User: What is the target, and where does the binder sit on it?

Advisor: It is a DUF2767 family protein from Yersinia, or possibly one domain of it. The binder, an antibody Fv, sits on a helical surface that mixes charged and hydrophobic side chains. The structures and all effects on binding are computed predictions, not measurements.

User: Here are the sequences.

Target: MGFQEDKEVRLYAETCRVVGDTVLALHALGLPIDVESLIDSITKQRGICSVQNDEVTACIDDAIERLSANTEWPLERD

Starting Fv: VH: QVQLKESGPGLVAPSQSLSITCTVSGFSLTSHEVNWVRQPPGKGLEWLGMIDEYGGTQYNSALKSRLSISKDNSKSQVFLKMNSLHTDDTARYYCARKYILRLDYWGQGTTLTVSS VL: DIQMTQSPASLSASVGETVTITCRASGNVLRNVAWYQQKQGKSPQLLVYYASKLADGVPSRFSGSGSGTQYSLKINSLQPEDFGSYYCQHLWLYPWTFGGGTKLEIK

Predicted structure:
Amino acid sequence: MGFQEDKEVRLYAETCRVVGDTVLALHALGLPIDVESLIDSITKQRGICSVQNDEVTACIDDAIERLSANTEWPLERD
Amino acid sequence: QVQLKESGPGLVAPSQSLSITCTVSGFSLTSHEVNWVRQPPGKGLEWLGMIDEYGGTQYNSALKSRLSISKDNSKSQVFLKMNSLHTDDTARYYCARKYILRLDYWGQGTTLTVSS
Amino acid sequence: DIQMTQSPASLSASVGETVTITCRASGNVLRNVAWYQQKQGKSPQLLVYYASKLADGVPSRFSGSGSGTQYSLKINSLQPEDFGSYYCQHLWLYPWTFGGGTKLEIK
Repeated sequence: MGFQEDKEVRLYAETCRVVGDTVLALHALGLPIDVESLIDSITKQRGICSVQNDEVTACIDDAIERLSANTEWPLERD
Repeated sequence: QVQLKESGPGLVAPSQSLSITCTVSGFSLTSHEVNWVRQPPGKGLEWLGMIDEYGGTQYNSALKSRLSISKDNSKSQVFLKMNSLHTDDTARYYCARKYILRLDYWGQGTTLTVSS
Repeated sequence: DIQMTQSPASLSASVGETVTITCRASGNVLRNVAWYQQKQGKSPQLLVYYASKLADGVPSRFSGSGSGTQYSLKINSLQPEDFGSYYCQHLWLYPWTFGGGTKLEIK
């Protein structure tokens, strides 16, 4: 495994953490848990986190892009 | 049953200040963001700003120095204030509710004319 | 700030035709785009949000598409009630902005 694969794995892990944190927050507030609600909440987080850290904004943007690519929820499993 | 209604002075002289009130019903200002949009006669829509559930605000960059948005949750009212009016501020002013990813309900708007 | 460039500014079409209106964002807006219809003398009404999702009660002849910086609204089989003005808006990073609008007139 090279350093490039390590970065991609770490980015994906942080992306999953952002999504997971958002699911838990929506649940605690009694709000809908669906793809649209996740995108909306994560977009608000991005707006607040405007400048400070490109690595932080990269995982937020990645989360939004991944959720946007497949808007059906929950995901189908084999 | 969600409704928003704007009310304002109608006619104001240049250099004076404006206050427009958006009265909402069918939802709580503690659960939804409200946005302000204006439309000059015969022209397009211009976003002015917003106030979120927690009282946080954002403003149109060109108008930021003249705008102030506030609310009273218990009265279900959102307030748009604008200082130093000039004739270019003549427009119909709308408030709109933000829901997930969208501005889903709009008021009927109120017309402001800025004239000597 | 992200600007929305909407085209065409005006469009003439007949009932039954299909029309397409486009918006280009000056930066990636990650599909955070809405489309509104405004009939003369009325408030804007939401048609499409998140680039391609139809708002409640909007006829299926309306559809939205796009990603990145380019977005479109398509109206199939134009009806008499579809004439009016159309606006795109991005709802990504503040400040939000609208496109310049498209006036759709009957030919």

How do we refer to residues?

Advisor: Numbering runs sequentially along each chain, with no antibody scheme. Binder residues carry HC for the heavy chain or LC for the light chain, and unprefixed residues are the target's. Each mutant is built on and compared with the reference, the best design so far.

User: Does LC W92F leave binding intact?

Advisor: Yes, and it is predicted to improve it. In CDR-L3, the tryptophan rests against T43, R46 and I64, while phenylalanine keeps only T43 and R46. Elsewhere, HC D52 gains a salt bridge with K44, and HC K98 no longer lies near that like charge. LC Y94 now lies against G47, with a hydrogen bond between their backbones. The smaller ring may let the Fv settle more comfortably. This mutant becomes the reference.

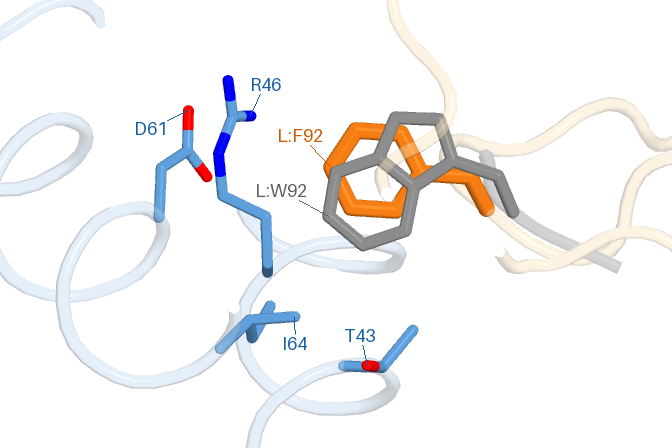
LC W92F beside T43, R46, D61 and I64, with the old side chain gray, the new one orange and target residues blue. Each close-up shows one of several predicted models, with close polar atoms joined by dashes; the text follows the consensus of the predictions, so the two can differ.

User: Does LC L30V with LC Y50E weaken or strengthen the grip?

Advisor: It weakens the predicted grip greatly, leaving no reliable pose. In the reference, LC L30 in CDR-L1 lies against D61, I64 and E65, and LC Y50 in CDR-L2 covers I39 and S68. Valine has less reach, and glutamate trades a ring for a negative charge near an acidic surface. Either could be responsible, and neither is kept.

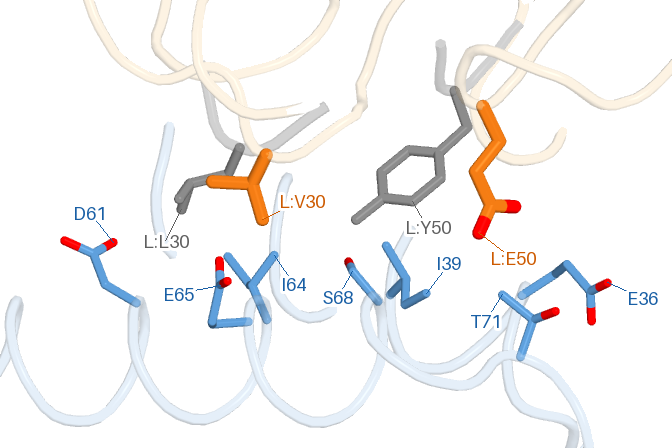
LC L30V and LC Y50E with E36, I39, D61, I64, E65, S68 and T71.

User: Judge the HC K98Y mutant: does binding drop?

Advisor: No, it is predicted to hold about steady. The CDR-H3 lysine forms a salt bridge with D40, whereas tyrosine hydrogen-bonds to D40 and leans on both D40 and K44. LC Y94 gains a hydrogen bond to K44, but HC D52 and HC E53 lose their salt bridges to it, and HC I100 leaves S37. Gains and losses seem to cancel, so the reference stays.

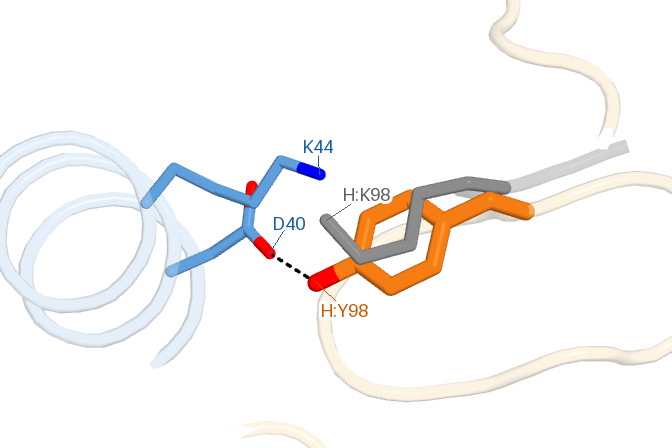
HC K98Y beside D40 and K44.

User: I'm worried HC Y54H might wreck binding. Should I be?

Advisor: No, the prediction leaves binding about the same. This CDR-H2 tyrosine only grazes L29, and histidine makes no consistent contact. There is probably little to lose at this edge of the interface. The edit is not carried forward.

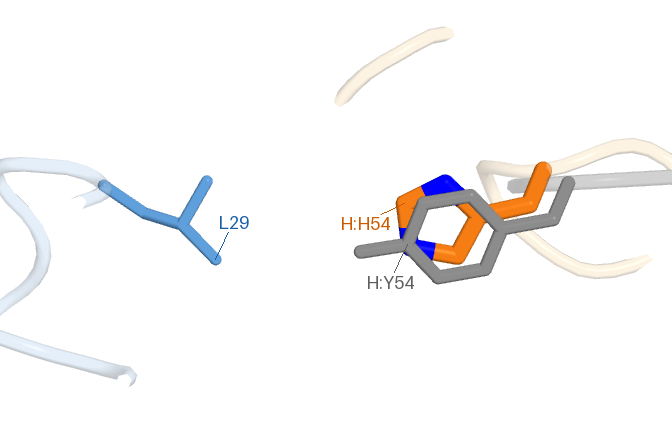
HC Y54H near L29.

User: Does binding stay intact with LC Y49I?

Advisor: No, it is predicted to impair binding. This framework tyrosine hydrogen-bonds to E36. Isoleucine is shorter, has no hydroxyl and hardly reaches E36, so the missing bond is a likely cause. The tyrosine stays.

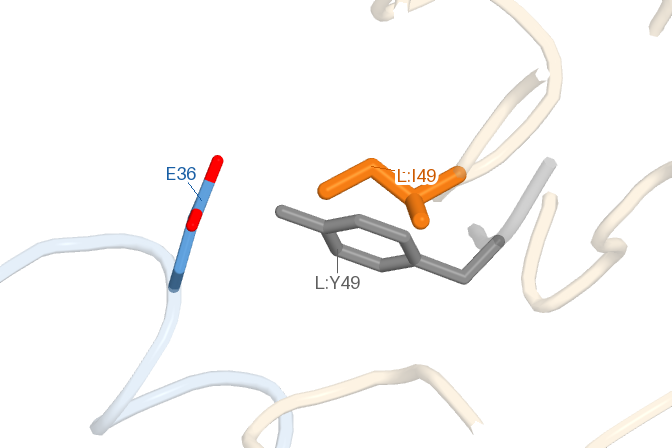
LC Y49I beside E36.

User: Is the grip weaker or stronger with LC R31K and LC L91F together?

Advisor: Much weaker, by prediction. LC R31 in CDR-L1 hydrogen-bonds to S68, which the shorter lysine only brushes. In CDR-L3, LC L91 and its replacement both make only glancing contact with T43. The salt bridge from HC D52 to K44 also disappears. The lost polar contacts may matter, or the new ring may crowd the loops, but the edits cannot be separated. Both are dropped.

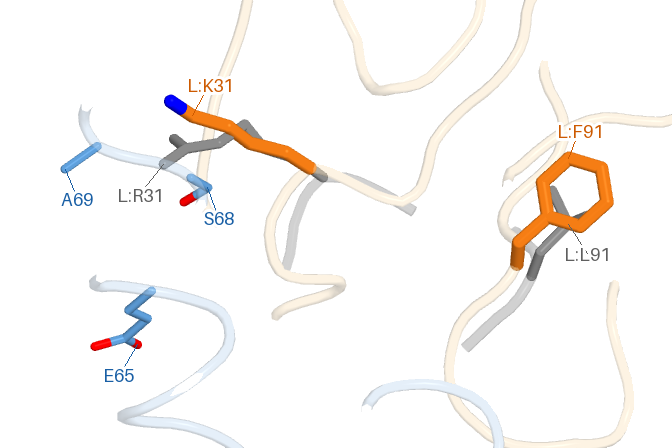
LC R31K and LC L91F with E65, S68 and A69.

User: Judge HC K98I with LC L93Y: does binding drop?

Advisor: Yes, predicted binding drops sharply, and the Fv finds no dependable placement. Isoleucine cannot replace the salt bridge from HC K98 to D40, nor offer a hydrogen bond as tyrosine does. LC L93 in CDR-L3 lies against R46 and G47, where a ring might be too bulky. Either explanation is possible, and the reference is unchanged.

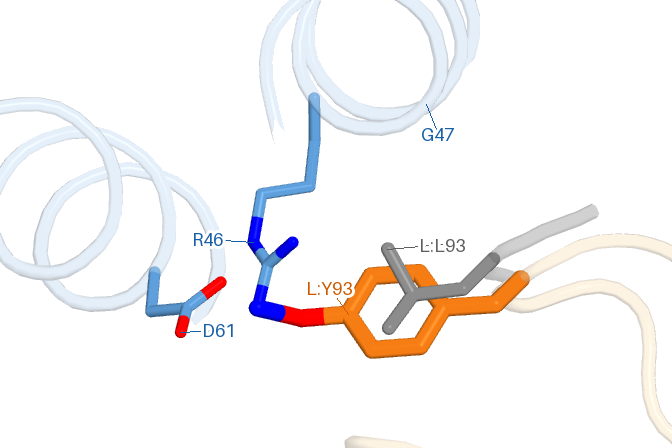
LC L93Y beside R46, G47 and D61.

User: Should I worry that LC R31Y might wreck binding?

Advisor: No, it is predicted to enhance it. The arginine's hydrogen bond to S68 gives way to a tyrosine that hydrogen-bonds to E65 and lies across both E65 and S68. In exchange, LC L30 stops packing against E65, and LC Y50 against S68. A broad ring with a polar tip seems to suit this stretch of helix better than a flexible charged chain. This mutant is the new reference.

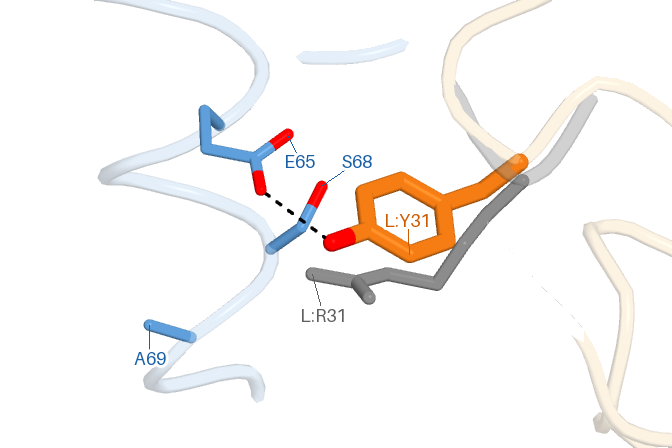
LC R31Y beside E65, S68 and A69.

User: Do HC L101F and LC Y94F together leave binding intact?

Advisor: No, they impair predicted binding severely, and no trustworthy pose emerges. HC L101 in CDR-H3 nestles against E36, I39 and D40, and its backbone hydrogen-bonds to D40. LC Y94 in CDR-L3 covers G47 and I48 and has the backbone bond to G47. A ring may not fit the leucine's space, though the pair does not isolate that effect. Neither edit is kept.

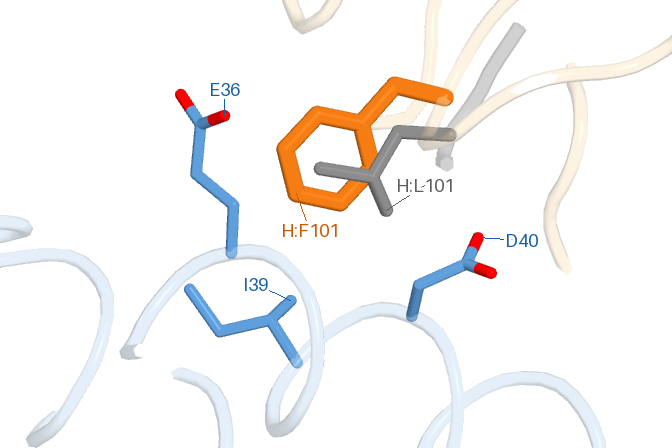
HC L101F beside E36, I39 and D40.

User: Does HC K98Y with LC A51S weaken or strengthen the grip?

Advisor: It strengthens the predicted grip. HC Y98 again swaps the salt bridge to D40 for a hydrogen bond and packing against D40 and K44. In CDR-L2, neither LC A51 nor the serine makes lasting contact with the target. LC Y94 gains a hydrogen bond to K44 and LC Y49 regains one to E36, while HC D52 loses its bridge to K44 and HC I100 leaves S37.

HC K98Y alone is about neutral on the earlier reference, so the gain could come from the serine acting indirectly, from the combination, or from having LC Y31 present. Both edits enter the reference.

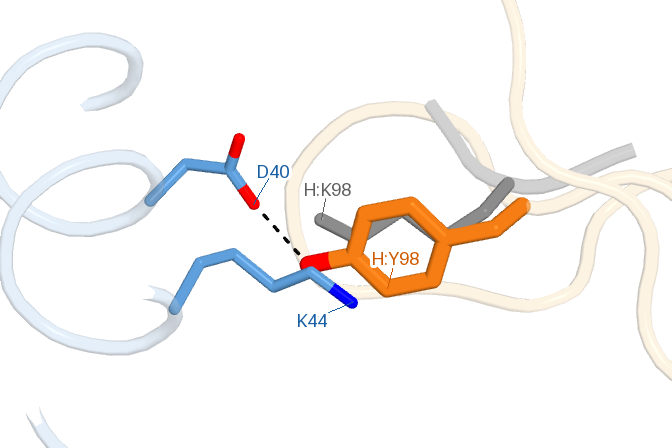
HC K98Y beside D40 and K44.

User: Judge LC Y94F on its own: does binding drop?

Advisor: Yes, it is predicted to drop. Phenylalanine keeps the packing on G47 and I48 and the backbone bond to G47, but it can only lean on K44, where tyrosine makes a hydrogen bond. LC W96 gains contact with K44, and LC Y49 loses its bond to E36. The hydroxyl appears useful, so the tyrosine stays.

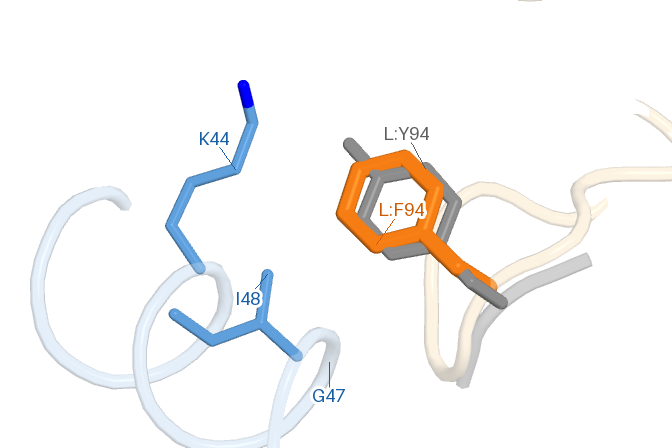
LC Y94F beside K44, G47 and I48.

User: I'm worried HC Y54D with LC L30P might wreck binding. Should I be?

Advisor: Yes, binding is predicted to worsen greatly, with no convincing pose. HC Y54 only skims L29, while LC L30 rests on D61 and I64. Proline shortens that side chain and constrains the loop's backbone, making it the likelier cause, although the aspartate's new charge cannot be ruled out. The reference stands.

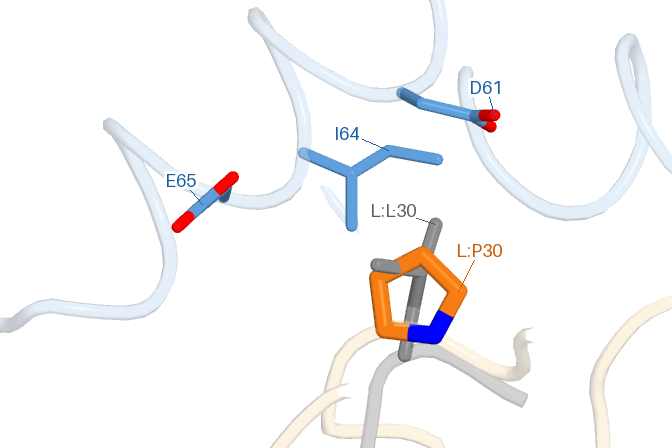
LC L30P beside D61, I64 and E65.

User: Does binding survive HC L101I with LC F92V?

Advisor: No, it is heavily impaired in the prediction, which gives no reliable placement. Isoleucine branches closer to the backbone than leucine and may fit poorly against E36, I39 and D40. Valine removes the ring that covers T43 and R46, perhaps shrinking that side chain too far. The blame cannot be divided, and both edits are discarded.

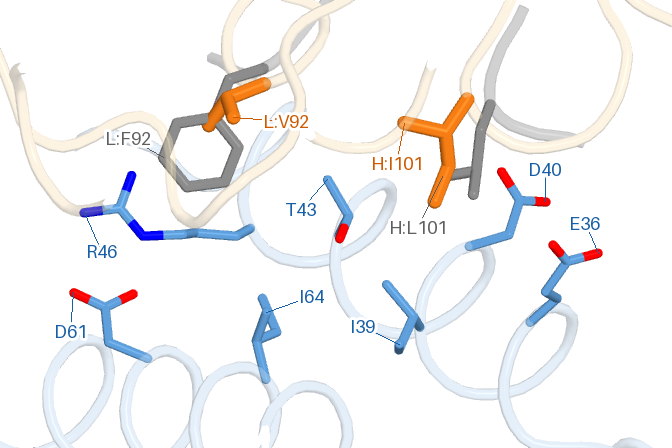
HC L101I and LC F92V with E36, I39, D40, T43, R46, D61 and I64.

User: Does LC L30G loosen or tighten the grip?

Advisor: It loosens the predicted grip drastically, and the pose becomes uncertain. Glycine removes the side chain that meets D61 and I64, and it makes the loop more flexible. As a lone edit, it suggests that the leucine matters, consistent with the mutants carrying valine or proline there. The leucine is retained.

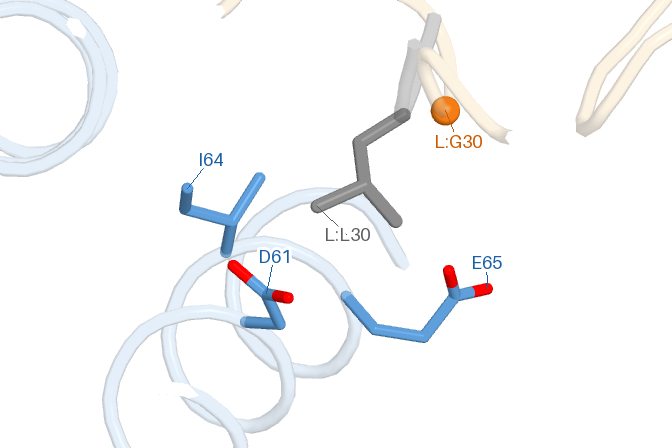
LC L30G, overlaid on the earlier design's pose, beside D61, I64 and E65.

User: Judge LC L93F with LC Y94F: does binding drop?

Advisor: Yes, predicted binding falls steeply, with no dependable pose. LC L93 lies against R46, and LC Y94 bonds to K44 and G47 while covering G47 and I48. LC Y94F alone costs less on this same reference, so the ring at LC 93 probably adds to the damage, perhaps by crowding R46. Neither edit is adopted.

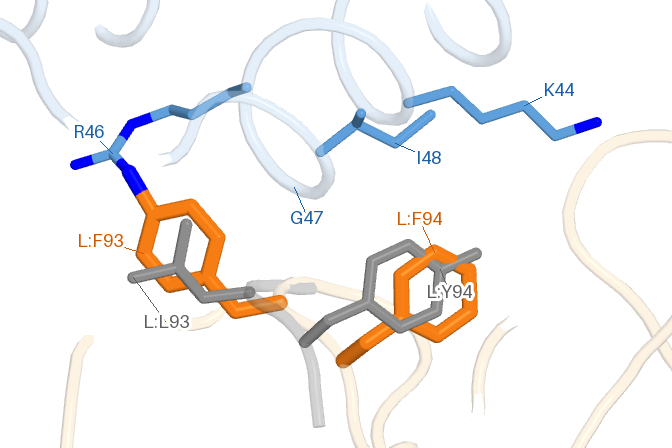
LC L93F and LC Y94F with K44, R46, G47 and I48.

User: Which design comes out best overall?

Advisor: The one carrying HC K98Y, LC R31Y, LC A51S and LC W92F. It is predicted to bind far better than the starting Fv, though confidence in its modelled interface is only moderate.

Final Fv: VH: QVQLKESGPGLVAPSQSLSITCTVSGFSLTSHEVNWVRQPPGKGLEWLGMIDEYGGTQYNSALKSRLSISKDNSKSQVFLKMNSLHTDDTARYYCARYYILRLDYWGQGTTLTVSS VL: DIQMTQSPASLSASVGETVTITCRASGNVLYNVAWYQQKQGKSPQLLVYYSSKLADGVPSRFSGSGSGTQYSLKINSLQPEDFGSYYCQHLFLYPWTFGGGTKLEIK

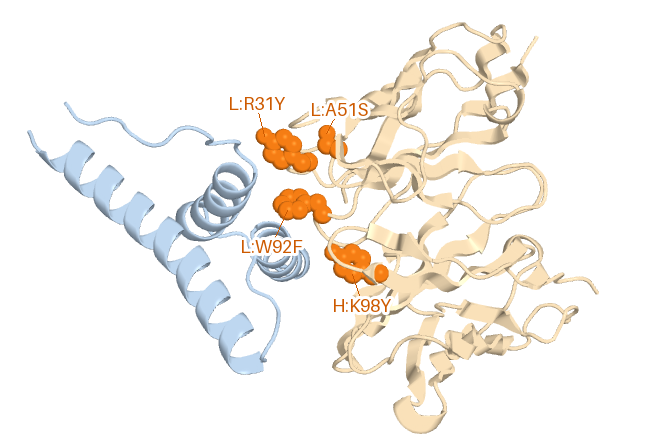
The whole final complex, with the target pale blue, the binder pale orange and side chains that differ from the start as orange spheres.

User: What does this target want from a binder?

Advisor: The predictions favor aliphatic packing alongside tyrosines that hydrogen-bond to charged side chains. In the best design, HC I100 and HC L101 cover the patch around E36, I39 and D40, with LC Y50 also on I39. LC L30 meets D61 and I64, and LC L93 meets R46. At LC 92, phenylalanine is preferred to tryptophan against T43 and R46.

Single edits support tyrosine at LC 31 for E65, at LC 49 for E36 and at LC 94 for K44. D40 accepts lysine or tyrosine at HC 98, and K44 also forms a salt bridge with HC E33 in the final model.

The predictions argue against stripping the side chain from LC L30 or replacing LC Y49 or LC Y94 with residues lacking a hydroxyl. They also discourage rings at LC 93 and reshaping HC L101, though that evidence comes only from paired edits.